# Replacements in a nanobody against a DUF1653 protein

The target was a DUF1653 domain-containing protein from Bacillales.

Target sequence: MMYRHFKGGIYEFLQTAEHSETHEILVIYRNEDGKIYARPYEMFFGSVYVNGIEVPRFKKIEASVCE

Starting nanobody, numbered sequentially: QVKLQESGGGLVQPGGSLRLSCASSVPISKFSVGGWYRQAPGKQRELVAGIASSGFLLYADSVKGRFTISRDDAKNTVFLQMNSLTTEDTAVYYCNANSYTDGKKSSYWGQGTQVTVSS

Structure prediction before any mutation:
């Protein structure tokens, strides 16, 4: 499953994980160079403001959608 | 003021089903994620199921294949269909919704609805 970050980068969603100490749910994802990251799942699916417009931090890339 | 109100809890026999509803006082499209948590006596609150604004679904391993989360934007309601219930599912179930914009997180909780699975 692929997502576009609001700054333009492409990331592959891999899975979710639970932080063993805090029990926070993390999204595990990979950039185009293969580096793996973790981010709170609420933040991954949250929003940011770009030029005063609220947009998804990560927008799902769907095969049937042309923009 | 955001208000979340659960309904649909109750007493059910093992193998039975229940459908929980969480009505929101504001459009549920406002939230980045919404979902259900549960807490049994003496245990920590745990995630049961989540639904993100993108449509991404998340389930605890213990409920996969038995529980289904969904939403109806026109009714401002999130649902949890619970099938094949066991005594291990007995808990207070809480509706939760989060707004996460530009590093600001707002988290809202319902008051909970009791689910009791007993023979």
């Amino acid at each position: 499953m692929m997502y576009r970050h609001f700054k333009g980068g492409i990331y592959e969603f891999l899975q979710t994980a639970e932080h063993s100490e805090t029990h926070e749910i993390l999204v595990i994802y990979r950039n185009e160079d293969g580096k793996i990251y973790a981010r709170p799942y609420e933040m991954f699916f949250g929003s940011v403001y770009v030029n005063g417009i609220e947009v998804p931090r990560f927008k799902k890339i769907e095969a049937s959608v042309c923009e | 003021q955001v208000k979340l109100q659960e309904s649909g809890g109750g007493l059910v026999q093992p193998g039975g089903s229940l459908r929980l509803s969480c009505a929101s006082s504001v459009p549920i499209s406002k939230f980045s994620v919404g979902g259900w948590y549960r807490q049994a006596p003496g245990k920590q609150r745990e995630l049961v199921a989540g639904i993100a604004s993108s449509g991404f679904l998340l389930y605890a391993d213990s409920v996969k294949g038995r529980f289904t989360i969904s939403r109806d934007d026109a009714k401002n309601t999130v649902f949890l269909q619970m099938n094949s219930l066991t005594t291990e599912d007995t808990a207070v179930y809480y509706c939760n919704a989060n707004s996460y914009t530009d590093g600001k997180k707002s988290s809202y909780w319902g008051q909970g609805t009791q689910v009791t699975v007993s023979s």

Nothing was measured in a laboratory; structures and outcomes alike were computed predictions.

## 1. S53R

With S53R in the binder's CDR2, predicted binding was essentially unaffected. Serine had hydrogen-bonded to the backbone of target F45, whereas the longer arginine bonded to target S47, apparently an even trade. The starting design was kept.

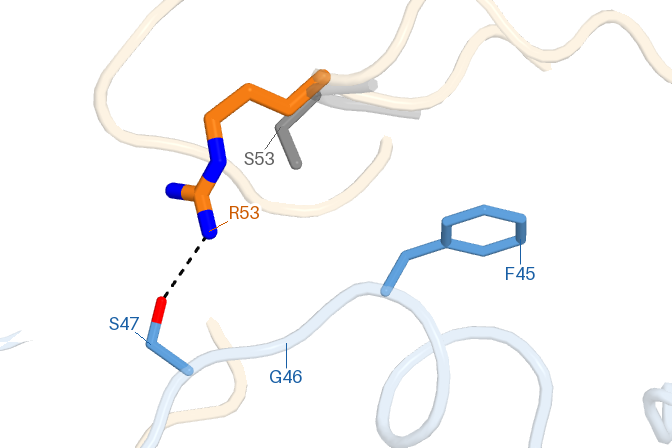
S53R near target F45, G46 and S47, with the old side chain gray, the new one orange and target residues blue. The close-ups each come from a single predicted structure, whose polar contacts are dashed; the text goes by what most predictions agree on, which may be fewer bonds.

## 2. A52S, S99R, Y100V

When the binder took on A52S, S99R and Y100V, the predicted result was improved binding. In CDR3, R99 formed a salt bridge with target E54, where serine had made no lasting contact. V100 kept tyrosine's contacts with target E42, M43 and S47, adding packing on G46 and another bond to S47. Binder S52 lay against target F45 as alanine had, while T101 lost its hold on target S47 and E54.

The charge pair and the compact valine were both plausible contributors. This became the best design so far.

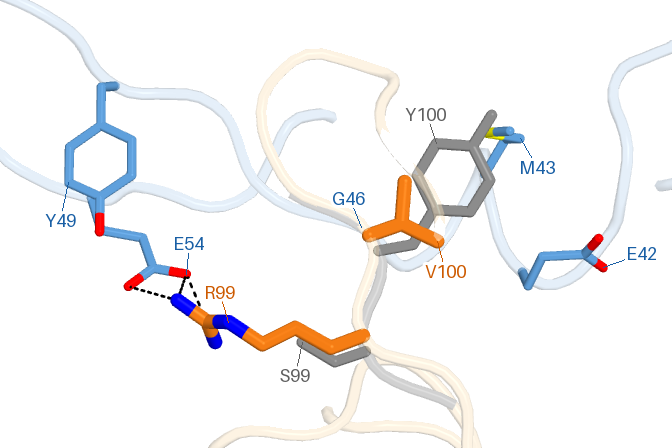
Y100V and S99R near target E42, M43, G46 and E54.

## 3. D102N, G103L

For D102N with G103L, the computed outcome was weaker binding. N102 preserved aspartate's hydrogen bonds to the backbone of target S47 and Y49 and added one to R57, but stopped packing on V48 and Y49. L103, like glycine, only grazed target M43 and R57. Lost charge, lost packing or a stiffer CDR3 could have been responsible, and the pair was dropped.

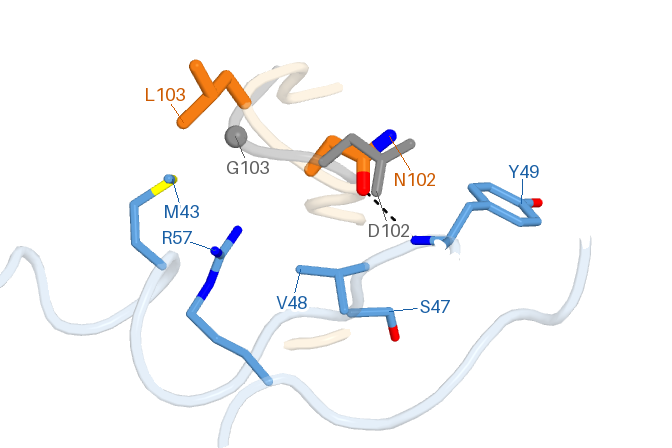
D102N and G103L near target M43, S47, V48, Y49 and R57.

## 4. S53F, T101D

After S53F and T101D, predicted binding deteriorated sharply. No reliable complex emerged, so the new contacts were unknown. Phenylalanine could not supply serine's side-chain hydrogen bond to target F45, and aspartate put a negative charge where threonine had skirted target S47, Y49 and the acidic E54. Either might have hurt; neither was kept.

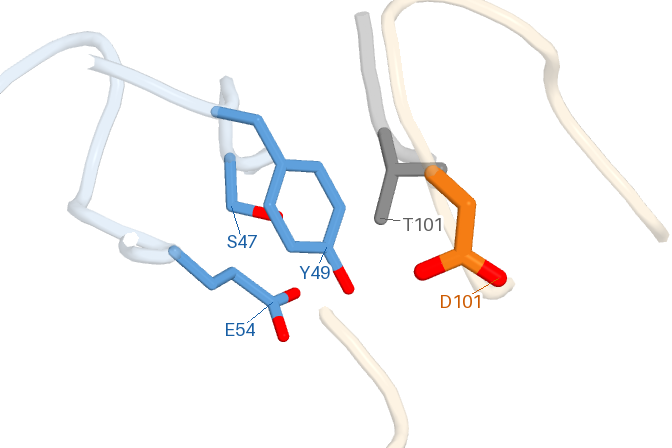
T101D laid onto the earlier design's pose, near target S47, Y49 and E54.

## 5. F56Y, D102Y

Under F56Y and D102Y, modelled binding was impaired. In CDR2, Y56 covered the same target residues as phenylalanine: M1, F13, T16 and F45. Y102 retained the backbone pairing with target S47 but lost aspartate's contacts with V48 and Y49, making it the likelier cause. New hydrogen bonds from binder S54 to target Y3 and binder T101 to target S47 did not compensate, and the design was set aside.

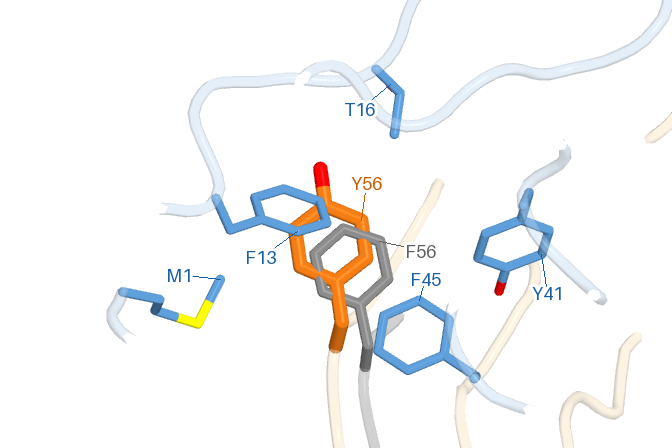
F56Y near target M1, F13, T16 and F45.

## 6. S53Y, S54V, F56Q, N98K

With S53Y, S54V, F56Q and N98K, predicted binding suffered. Y53 exchanged the hydrogen bond to target F45 for packing on P56. Q56 still touched target F13 and F45 and bonded through its backbone to Y41, but lost M1 and T16. V54 and K98 pressed more closely on target F45 and E42, respectively. Removing an aromatic ring from a largely hydrophobic patch may have outweighed those gains. All four were discarded.

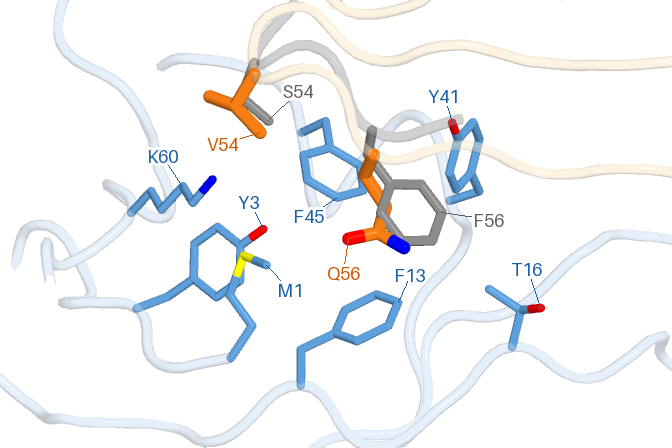
F56Q and S54V near target Y3, F13, T16, Y41 and F45.

## 7. T101S, D102K

Taking on T101S and D102K brought a predicted loss of binding. S101 gained a hydrogen bond to target E54, and binder S32 one to the target E42 backbone. K102, however, touched only target Y49, losing the V48 packing and the bonds to S47 and Y49. The charge reversal may have loosened CDR3 from this target strand. Neither replacement was retained.

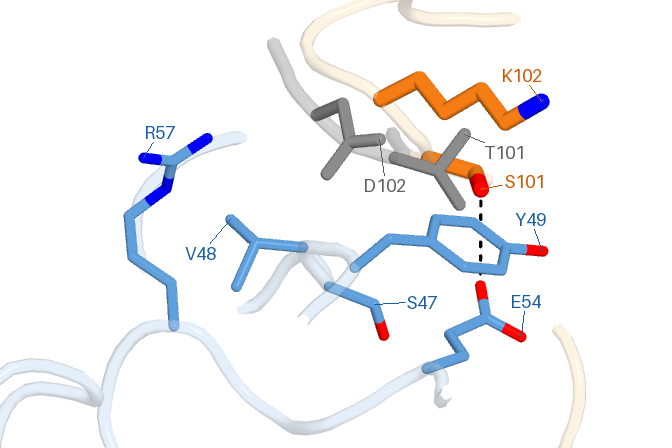
D102K and T101S near target S47, V48, Y49 and E54.

## 8. S54Q, F56Y

The computed outcome for S54Q with F56Y was tighter binding. Serine had only brushed target Y3 and F45, but the longer glutamine hydrogen-bonded to the backbone of target F58 and K60 and lay against K59. Y56 kept target F13, T16 and F45 while losing M1, and binder S32 settled against F45. The amide's reach suggested that Q54 mattered more, though it was not tested alone. This became the best design so far.

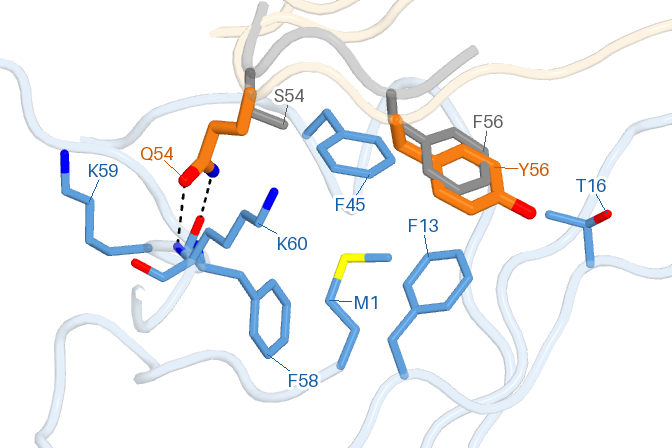
F56Y and S54Q near target F13, F45, F58, K59 and K60.

## 9. Q54F, V100Y, K104T

Predicted binding deteriorated greatly after Q54F, V100Y and K104T. F54 rested on target P56, its ring unable to reproduce glutamine's backbone bonds. Y100 lost valine's packing on target G46 and the extra bond to S47. Binder position 104 stayed off the target, while T101 gained contact with target Y49. Two apparently useful features had gone at once, and the design was dropped.

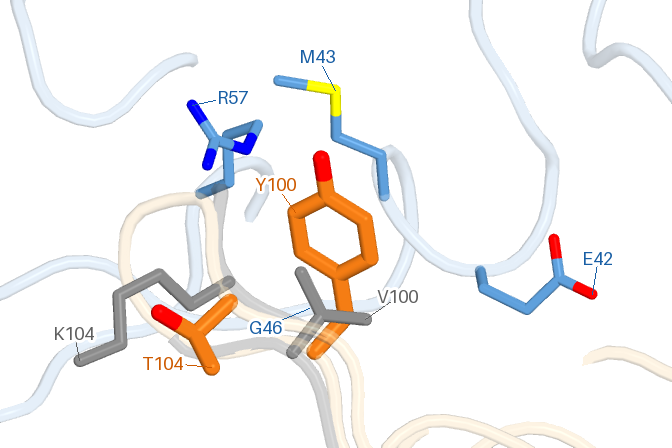
V100Y and K104T near target E42, M43, G46 and R57.

## 10. Q54D, Y56F, V100Y, K105Y

Modelled binding under Q54D, Y56F, V100Y and K105Y was severely impaired. The binder could not be placed with confidence, leaving only chemical inference. Aspartate was shorter than glutamine and could not donate its bonds to the target backbone, and Y105 could not replace lysine's salt bridge with target E42. Binder F56 and Y100 had both been accommodated in earlier designs. None of the four was kept.

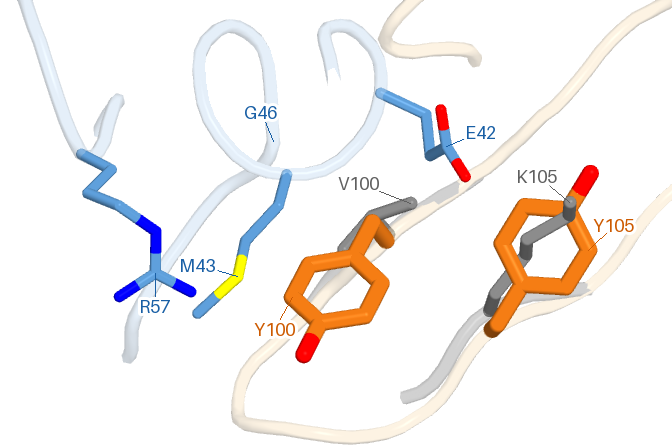
V100Y and K105Y near target E42, M43, G46 and R57.

## 11. T101V

With T101V alone, predicted binding improved. Threonine had made only glancing contact with target S47, Y49 and E54, whereas valine packed against Y49. Exchanging a hydroxyl for a methyl group at nearly constant size probably suited that aromatic neighbour. This became the best design so far.

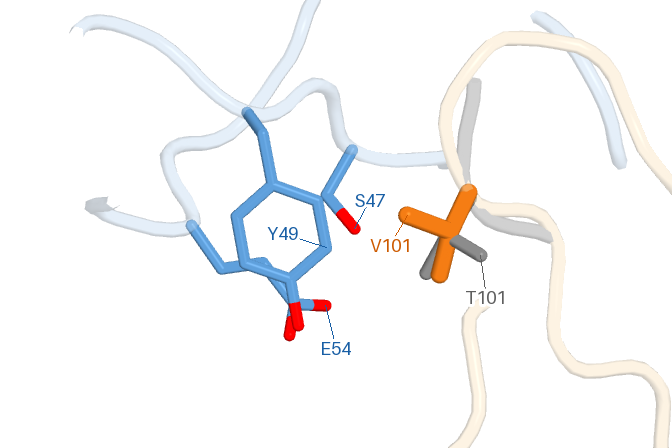
T101V near target S47, Y49 and E54.

## 12. S32N

When CDR1 took on S32N, the predicted result was little change in binding. Serine had rested on target F45; asparagine hydrogen-bonded to its backbone and to S47, and packed on G46. Binder Y56 also reached target Y41. However, binder S53 lost its bond to target F45 and binder K105 its salt bridge with target E42, so gains and losses seemed to cancel. S32 stayed.

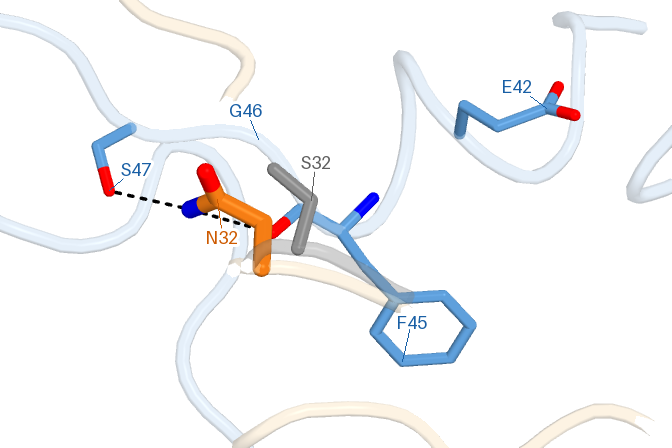
S32N near target F45, G46 and S47.

## 13. Q54T, L57E, G103N, K104I

For Q54T, L57E, G103N and K104I, computed binding was much weaker. The shorter T54 bonded to target Y3 and touched F45 and K60, but gave up the backbone bonds to F58 and K60. N103 engaged target M43 and R57, while binder positions 57 and 104 made no lasting contact. Binder V101 gained target S47, and binder L58 lost target T16. Losing Q54 was again a plausible but unisolated cause, and the design was discarded.

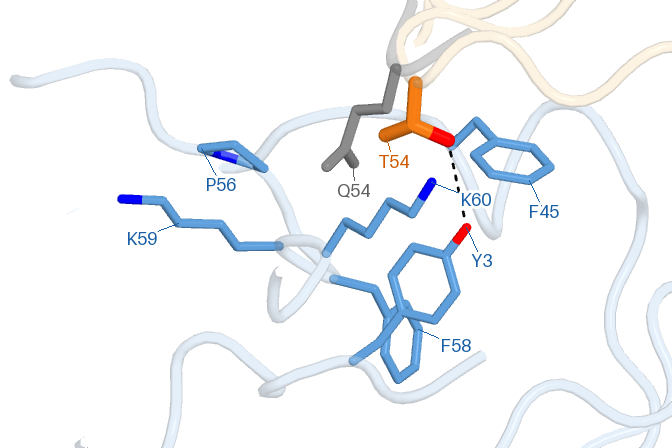
Q54T near target Y3, F45, F58, K59 and K60.

## 14. S53N, L58I

After S53N and L58I, predicted binding remained comparable. N53 preserved the bond to the target F45 backbone, and I58 kept target I25 and Y41 but lost T16. Binder I51 and S52 gained backbone bonds to target Y41, while Q54 slipped off target K59. These conservative replacements seemed only to redistribute contacts and were not carried forward.

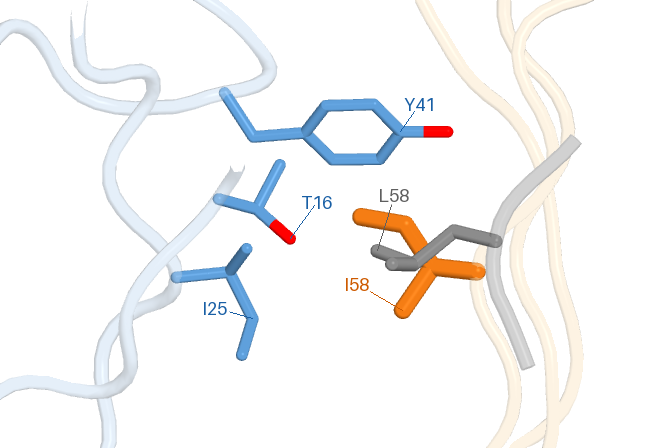
L58I near target T16, I25 and Y41.

## 15. D102Y

Under D102Y alone, modelled binding was impaired. Tyrosine kept aspartate's bonds to target S47 and Y49 and its packing on V48, and even added packing on Y49. Apart from binder L58 losing target T16, the contacts did not explain the decline. Since every design lacking D102 had fared worse, its small size or negative charge probably mattered. D102 stayed.

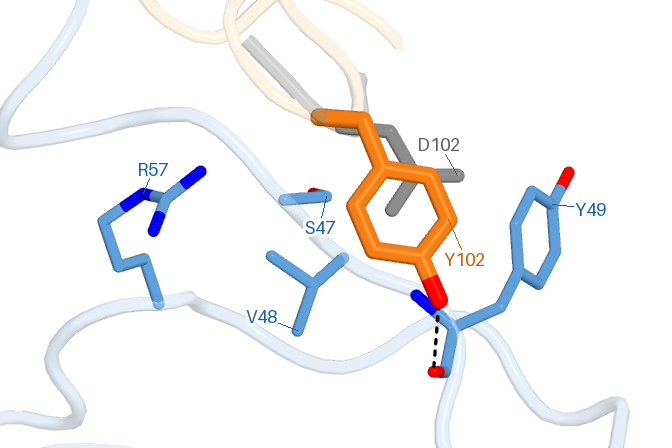
D102Y near target S47, V48, Y49 and R57.

## 16. S32N, S53N, L58I

With S32N, S53N and L58I combined, predicted binding was largely unaffected. N32 again engaged target F45, G46 and S47, but N53 now only grazed F45, suggesting that the two positions competed for its backbone. I58 retained only target Y41, and binder Q54 lost target K59. The best design so far stood.

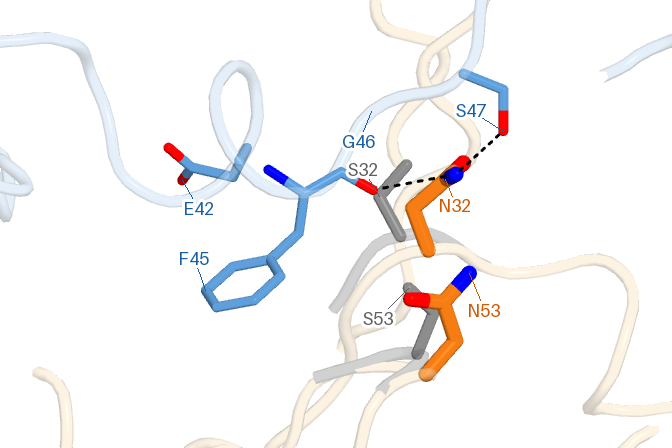
S32N and S53N near target F45, G46 and S47.

## 17. K30R, S32N, G34M, N98I

When the binder took on K30R, S32N, G34M and N98I, the predicted result was improved binding. N32 once more engaged target F45, G46 and S47 as binder S53 lost its bond. I98 packed on target E42 as asparagine had, and R30 and M34, like their predecessors, made no lasting target contact. Binder Q54 added a backbone bond to target K60, and Y56 reached target Y41.

S32N alone had been neutral, so the other replacements probably contributed, perhaps by shaping the loops, though the contacts did not show how. All four were kept.

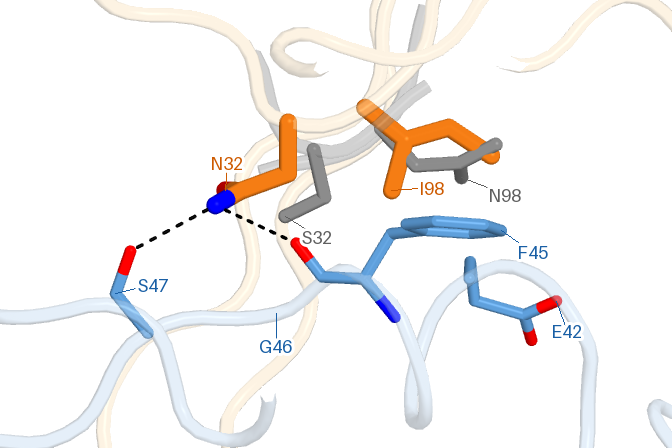
S32N and N98I near target E42, F45, G46 and S47.

## What the predictions favored

Design 17 was the best overall, with a confidently modelled interface and far better predicted binding than the start.

Final sequence: QVKLQESGGGLVQPGGSLRLSCASSVPISRFNVMGWYRQAPGKQRELVAGISSQGYLLYADSVKGRFTISRDDAKNTVFLQMNSLTTEDTAVYYCNAIRVVDGKKSSYWGQGTQVTVSS

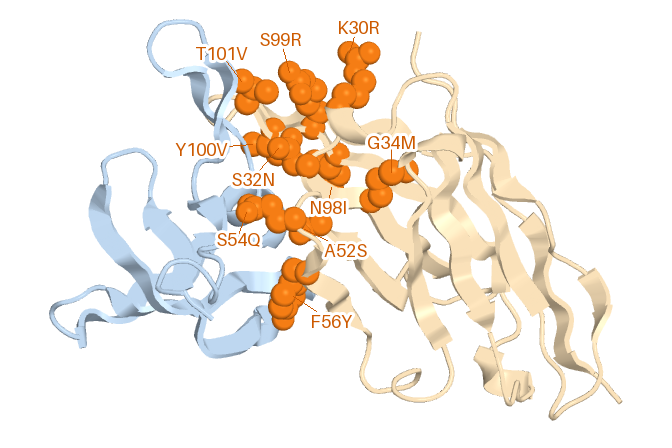
The final complex, with the target pale blue, the binder pale orange and changed side chains as orange spheres.

The predictions favored hydrophobic cover for the target surface around F13, T16, I25, Y41 and F45, supplied by binder V33, an aromatic ring at 56 and an aliphatic side chain at 58. Nearby, they favored glutamine at binder 54, long enough to hydrogen-bond to the backbone of target F58 and K60. A polar residue at binder 32 or 53 could satisfy the target F45 backbone.

In CDR3, they favored compact valines at 100 and 101, against target E42, M43, G46 and Y49, with binder V100 and D102 pairing through their backbones with target S47. Positive charges at binder 99 and 105 complemented target E54 and E42.

The clearest thing to avoid was replacing binder D102. Designs that removed Q54, restored tyrosine at 100, or put an aromatic at 53 or an acid at 101 also had poorer predicted binding, although each carried other replacements too.